# A nanobody against a FecR domain

An aspartate on a loop beside several strands is the landmark of this site. It belongs to the target, a FecR domain-containing protein from Pseudomonadota, and the binder is a nanobody. Nothing here was measured: all structures and outcomes are computed predictions.

Target sequence: MLVAAMACVVAQPAMAEIGRIKNVTSGVEVIRDGRAIPARPGLKLEQGDVISTGTSGRVGITLADDSRMAMGPNSRITLDEFEYDRRRQTGRSVTSVNRGSLGVTSGNITRTGRDAMRVRTPTSTLGVRGTTFVVEVAE

Starting nanobody: DVQLQESGGGLVQAGGSLRLSCAASGSTSRLIIMGWWRQAPGKEREFVARISFYGYAKLADSVKGRFTISIDSAENTLALQMNRLKPEDTAVYYCFAVGDDTYWGQGTQVTVSS

Co-folded model of the target and the binder:
Amino acid sequence: MLVAAMACVVAQPAMAEIGRIKNVTSGVEVIRDGRAIPARPGLKLEQGDVISTGTSGRVGITLADDSRMAMGPNSRITLDEFEYDRRRQTGRSVTSVNRGSLGVTSGNITRTGRDAMRVRTPTSTLGVRGTTFVVEVAE
Amino acid sequence: DVQLQESGGGLVQAGGSLRLSCAASGSTSRLIIMGWWRQAPGKEREFVARISFYGYAKLADSVKGRFTISIDSAENTLALQMNRLKPEDTAVYYCFAVGDDTYWGQGTQVTVSS
């Protein structure tokens, strides 16, 4: 008999700041812990933030390792996890593209290990190694 | 639309435990995060915990080490295990879910007596 296992994840402290919004149009919303936060240049981003763009929305993001991300219209991403320690050469970055498109230019985190930066879609997980690419999720 | 139904609230003595559940129904396929806020009498709502459907969790400092959040993504059921409860944990606990919009439940009362 298979018992449906509830995923029991050890809670980790939220990181204070993992990146910043560099540029943003109107029509962009950040949702933190279920609450909307005004998206503006310089907004400090935290682990778990959901960023959504409407039909005219665009946003650029720089993460603490100098990775850059860009969202076009009609998109939603979740910053699931980000840790980067240059001195110890450790890092882990997971970003989910829940809808729409995300352009990524990887930063220094990829030098900490081959699985350090990942981008997830509803159907797949992509490992990122020192590249610029675009992820697009239909519907 | 998504509908959220909380359960598991009640009265418990300090030091005791309760397990809250929140079942999501309706158009649930685009949900990405679920969690809990609470509101004590005369206070503003405060964040308690949230978890992504991939298992990435956050808990408020006031409940770390005592509460555990989990999610059954196959059944869209959120759980909050609350241990070592204190009178300060007394509140109405509201489930929320983030998908195309943010959705809220009606709340379930938790009362912790001395």

Residues are numbered sequentially along each chain, not by an antibody scheme. The landmark is target Asp33, which forms salt bridges with binder Arg50 and Lys58, lies against binder Phe47 and Phe96, and hydrogen-bonds through its backbone to binder Trp37.

Every substitution is in the binder. Each variant is built on the incumbent, the best design so far, and compared with it.

## CDR2 and its neighbours

What is the expected binding outcome of Tyr54Asn with Lys58Ser? Much weaker binding is predicted, so the starting design stays. Of these CDR2 residues, Tyr54 rests on target Arg120 and Lys58 pairs with target Asp33. The variant has no reliable pose. Serine cannot replace the salt bridge, which may matter, but the two substitutions are not separated here.

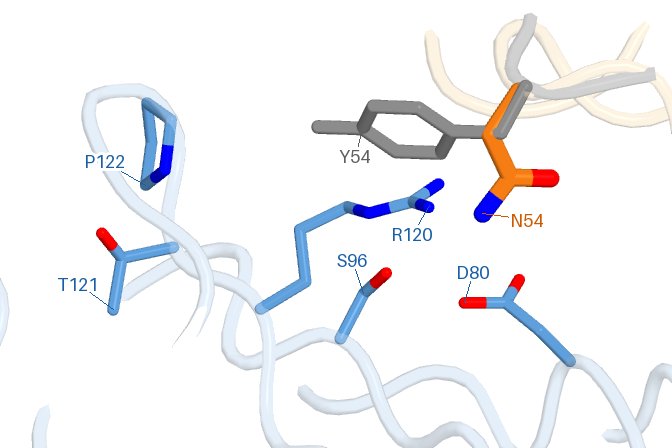
Tyr54Asn, overlaid on the incumbent's pose near target Asp80, Ser96 and Arg120, with the old side chain gray, the new one orange and target residues blue. These views use one predicted model apiece and draw its polar contacts as dashes; a bond that most other predictions lack is treated as absent in the text.

Is Ile32Glu with Lys58Ala likely to hurt the interaction? Yes, it is predicted to hurt badly, and the pair is dropped. Ile32, in CDR1, sits against target Val50 and Asn98. The model cannot place the variant with confidence. Plausible costs are a charge beside the nonpolar valine and, again, the missing salt bridge to target Asp33.

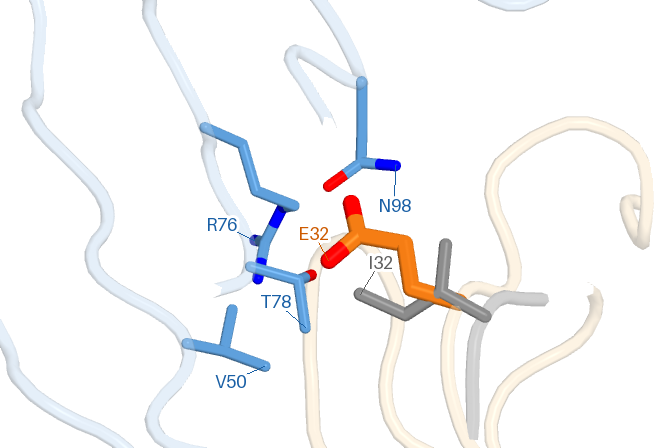
Ile32Glu beside target Val50, Arg76, Thr78 and Asn98.

Does the Ser52Phe, Thr102Arg variant lose or gain modelled affinity? It is predicted to lose a great deal and is set aside. Ser52 in CDR2 only grazes target Asp80, while Thr102 in CDR3 lies against target Gly34. Both replacements are much larger, so crowding at either position could explain why no dependable pose emerges.

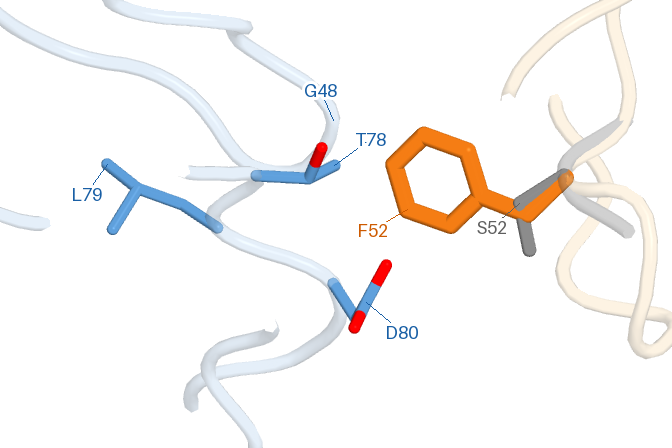
Ser52Phe overlaid on the incumbent's pose near target Gly48, Thr78 and Asp80.

What should we expect from Ile32Phe alone? The model predicts far weaker binding, so the incumbent stands. Isoleucine fits against target Val50 and Asn98, whereas phenylalanine leaves the binder without a convincing placement. Both are hydrophobic, which suggests that the ring's size or shape is the problem.

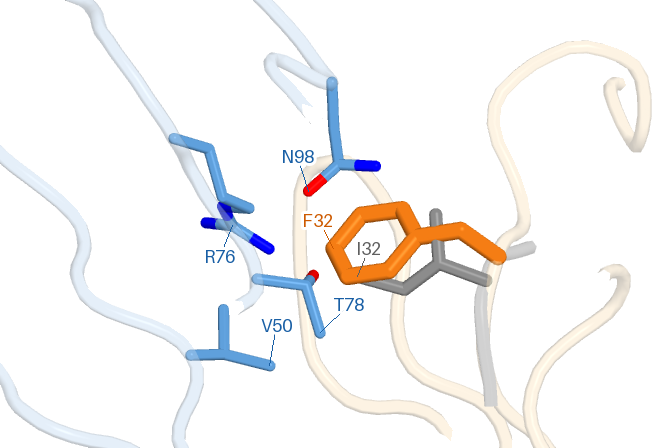
Ile32Phe beside target Val50, Arg76, Thr78 and Asn98.

Would Tyr54Gly harm the interaction? Yes, it is expected to weaken it, and it is not kept. The tyrosine lies against target Arg120, which glycine scarcely reaches. Removing the side chain apparently gives up useful contact and supplies nothing in return.

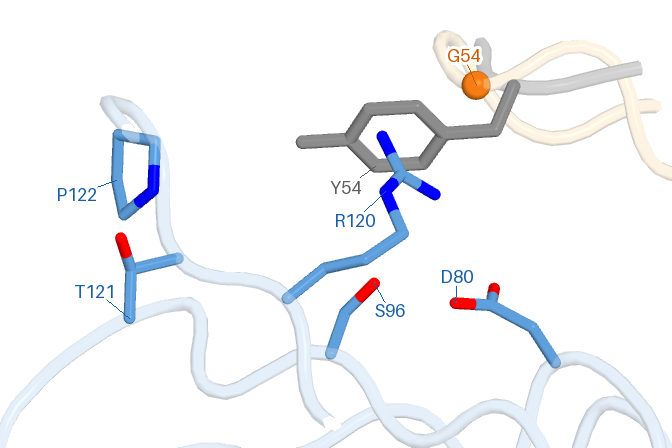
Tyr54Gly near target Asp80, Ser96 and Arg120.

## CDR1 and the target's strands

Does computed affinity fall or rise with Ile32Ser and Tyr54Asn? It is predicted to rise, and this variant becomes the incumbent. Where isoleucine touched target Val50 and Asn98, Ser32 lies against target Thr78 and hydrogen-bonds to it and to Asn98. Asn54 trades the tyrosine's packing for light contact with target Asp80, Glu81, Val94 and Arg120.

The binder also shifts. Its Arg30 leaves the like-charged target Arg99 for target Asn98, Pro122 and Ala138, while its Tyr56 and Thr102 lose contact with target Asp80 and Gly34, respectively. Small polar side chains may suit these largely polar strands, though the credit belongs to the pair. Tyr54Asn is evidently tolerable here, which casts suspicion on its earlier companion, Lys58Ser.

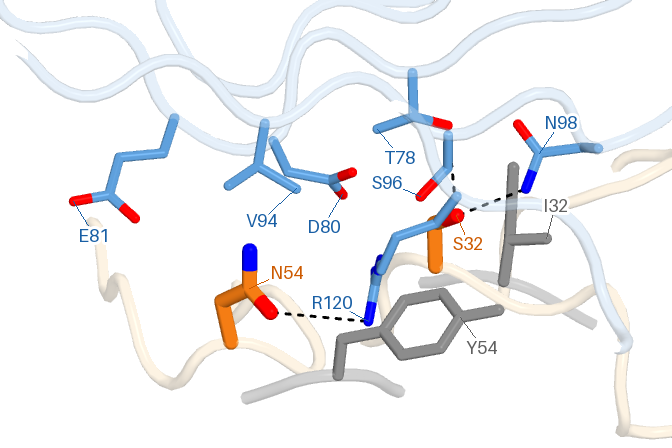
Ile32Ser and Tyr54Asn with target Thr78, Asp80, Asn98 and Arg120.

How is Ile33Met expected to affect binding? Modelled binding improves, and the methionine is carried forward. In CDR1, Ile33 touches target Gly48 and Thr78, while Met33 keeps only Gly48. The pose moves again: binder Asn54 gains a hydrogen bond to target Asp80, and binder Ser32 now bonds to target Arg76. Binder Arg30 gives up its recent contacts, bonds through its backbone to Arg76 and returns to the vicinity of target Arg99. The flexible, unbranched methionine may help by letting the loops settle differently, since it adds no contact itself.

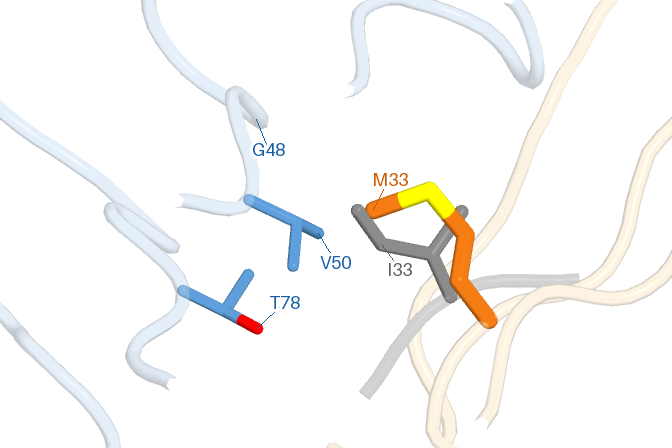
Ile33Met beside target Gly48, Val50 and Thr78.

Is Arg30Asn with Ser32Asn likely to hurt? No, predicted binding stays about the same, and the incumbent remains. Asn30 keeps the backbone hydrogen bond to target Arg76 and removes the positive charge near target Arg99. Asn32 exchanges serine's bond to Arg76 for packing and a hydrogen bond with target Asn98. The substitutions may each be neutral, or they may cancel.

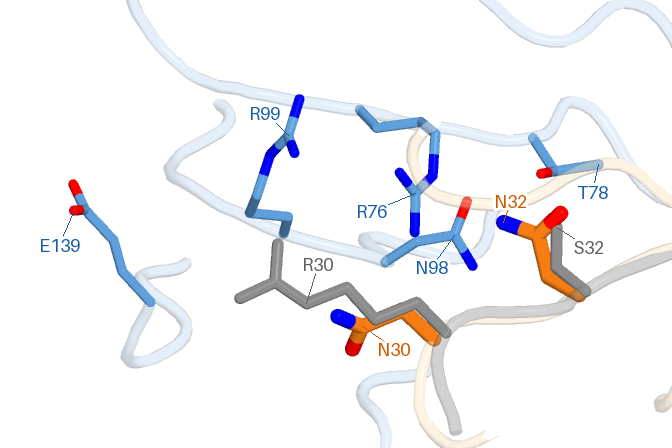
Arg30Asn and Ser32Asn near target Arg76, Asn98 and Arg99.

## CDR3 and the flanking loops

Is the Phe96His, Val98Phe variant expected to lose or gain affinity? The prediction is a large loss, so neither substitution is kept. In CDR3, Phe96 covers target Asp33 and Gly34, and Val98 meets target Ile31. No trustworthy pose is found. Histidine offers a smaller, more polar ring, and phenylalanine may be too bulky for the valine's place.

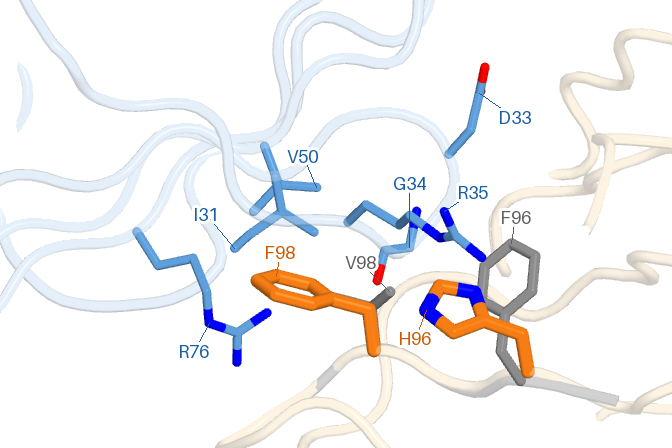
Phe96His and Val98Phe overlaid on the incumbent's pose near target Ile31, Asp33 and Gly34.

What outcome is expected for Val98Leu with Gly99Thr? Computed binding is much diminished, and the variant is discarded. Leu98 keeps valine's contact with target Ile31 and also reaches target Val50. Thr99 makes a backbone hydrogen bond to target Arg76, which the glycine only brushes in this comparison. These contacts do not explain the decline. Glycine may allow a loop shape that threonine strains.

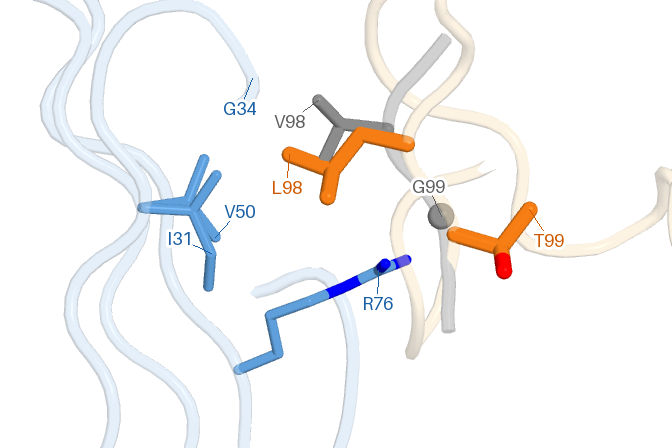
Val98Leu and Gly99Thr near target Ile31, Val50 and Arg76.

Will Ser32Gln with Ser52Ala damage the interaction? Yes, severely according to the prediction, so both serines stay. Ser32 hydrogen-bonds to target Arg76, and Ser52 just touches target Asp80. The variant's placement is uncertain. Glutamine may be too long for position 32, as glutamate and phenylalanine may have been, but losing the hydroxyl at 52 could also matter.

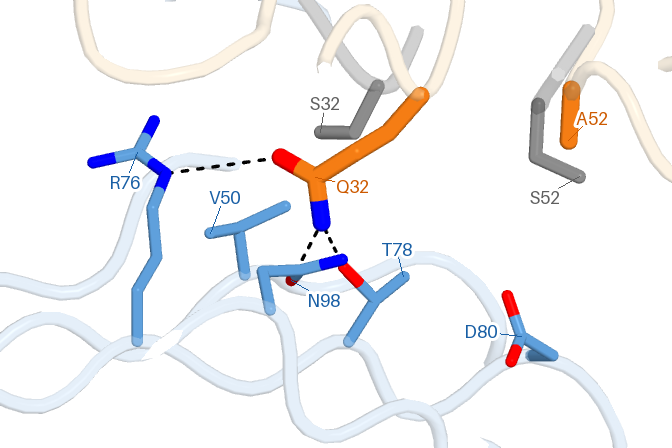
Ser32Gln and Ser52Ala near target Arg76, Thr78, Asp80 and Asn98.

Is modelled affinity lost or gained with Phe96Arg and Asp100Thr? Much is predicted to be lost, and the incumbent holds. The pair removes the ring over target Asp33 and Gly34, along with Asp100's salt bridges to target Arg76 and Arg99. The model settles on no credible pose. Either loss could be responsible, as could adding positive charge near an arginine-rich surface.

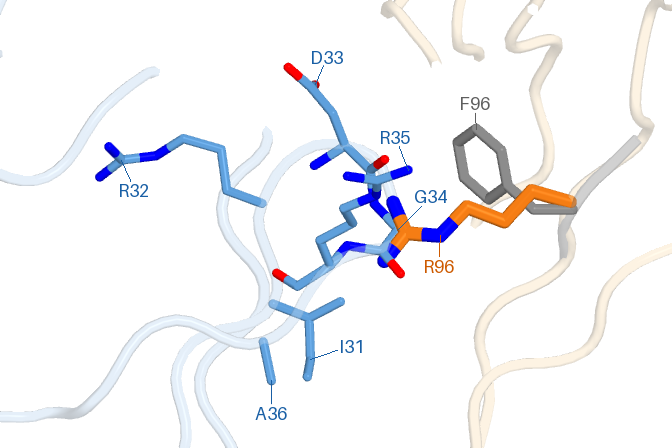
Phe96Arg overlaid on the incumbent's pose near target Asp33, Gly34 and Arg35.

## Around the target's arginines

What is the likely effect of Arg30Tyr with Tyr56Lys? Weaker binding is predicted, so the pair is not adopted. Tyr30 leaves target Arg76 and Arg99, packs against target Pro122 and hydrogen-bonds with target Asn98 and Ala138. In CDR2, Lys56 forms a salt bridge with target Glu81 but lacks the tyrosine's contact with target Asp80.

The pose shifts, returning binder Ser32 to target Thr78 and Asn98. Binder Asn54 loses its bond to target Asp80, and binder Phe96 comes off target Asp33 and Gly34. These losses seem to outweigh the new contacts.

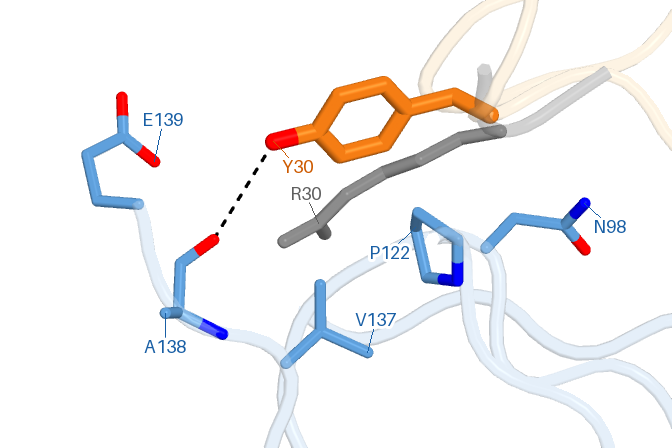
Arg30Tyr near target Asn98, Pro122 and Ala138, with the incumbent overlaid on the variant's pose.

Is Asp100Leu likely to hurt? Yes, the predicted harm is large, and the aspartate stays. Leucine is similar in size but cannot form salt bridges with target Arg76 and Arg99, and the binder no longer docks convincingly. This lone substitution is good evidence that the CDR3 aspartate is an anchor.

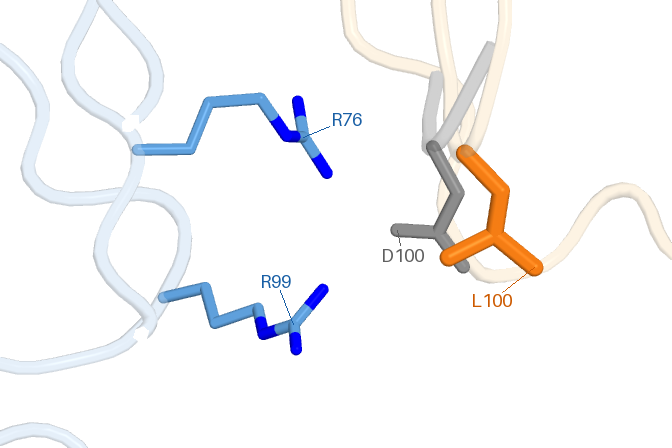
Asp100Leu overlaid on the incumbent's pose beside target Arg76 and Arg99.

Does the Arg30Ser, Phe53Tyr variant lose or gain computed affinity? It is predicted to gain, and it becomes the incumbent. Ser30 keeps the backbone hydrogen bond to target Arg76 without holding a positive charge near target Arg99. Neither ring at CDR2 position 53 makes lasting contact with the target. Relief of repulsion is a possible reason, but Arg30Asn removed that charge too, in a pair with no net gain. Serine's small size or an indirect effect of Tyr53 may contribute.

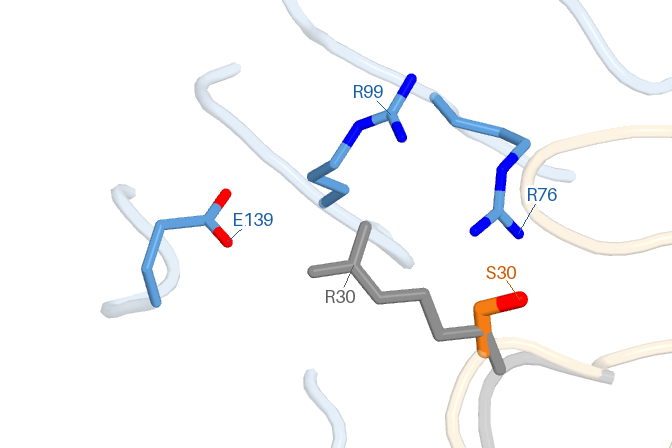
Arg30Ser near target Arg76, Arg99 and Glu139.

What do we expect from Gly99Ile with Asp100Glu? Predicted binding is far weaker, so the incumbent is unchanged. Gly99 bonds through its backbone to target Arg76, and Asp100 pairs with target Arg76 and Arg99. The variant has no well-defined pose even though it keeps the negative charge. Glutamate's extra length could spoil the geometry, or isoleucine could distort the loop, as threonine may have done.

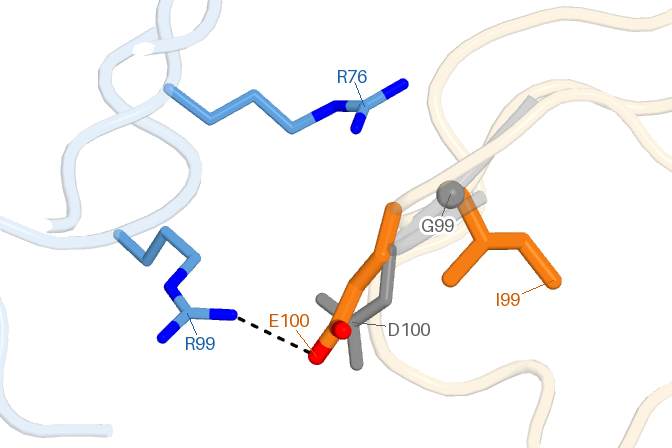
Gly99Ile and Asp100Glu beside target Arg76 and Arg99.

## What this target wants from a binder

The best design carries Arg30Ser, Ile32Ser, Ile33Met, Phe53Tyr and Tyr54Asn. It is predicted to bind far better than the starting nanobody, and its interface is modelled with confidence.

Final nanobody: DVQLQESGGGLVQAGGSLRLSCAASGSTSSLSMMGWWRQAPGKEREFVARISYNGYAKLADSVKGRFTISIDSAENTLALQMNRLKPEDTAVYYCFAVGDDTYWGQGTQVTVSS

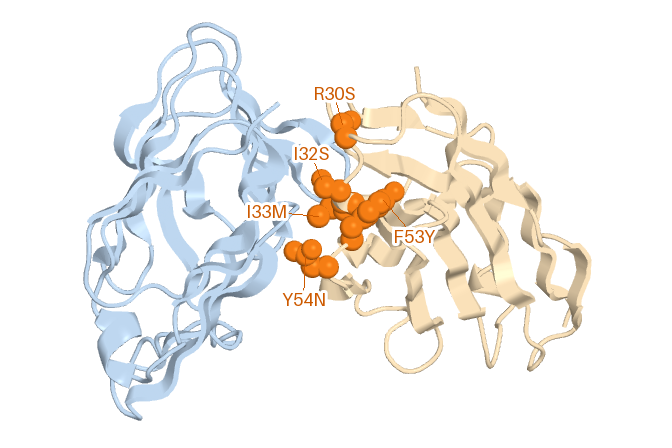
The whole final complex, with the target pale blue, the binder pale orange and the side chains that differ from the start as orange spheres.

The predictions favor keeping the charge pairings: binder Arg50 and Lys58 with target Asp33, and binder Asp100 with target Arg76 and Arg99. They also favor retaining the binder's aromatic Trp37, Phe47 and Phe96 around the aspartate's loop, with compact Val98 against target Ile31 and glycine at binder position 99. Of these positions, only 100 is tested alone, and 37, 47 and 50 are never varied.

Along the strands, the predictions favor small polar side chains. Binder Ser30 and Ser32 hydrogen-bond to target Arg76, while binder Asn54 bonds to target Asp80 and Ser96 and lies against Arg120. Binder Tyr56 covers target Asp80, Glu81 and Val94, and flexible methionine is preferred to isoleucine at binder position 33.

In the binder, the predictions argue against long or bulky side chains at 32, glycine at 54, loss of the charge at 58 or 100, and larger residues at 98 and 99. Much of that caution comes from paired substitutions, so it is firmest for Ile32Phe, Tyr54Gly and Asp100Leu.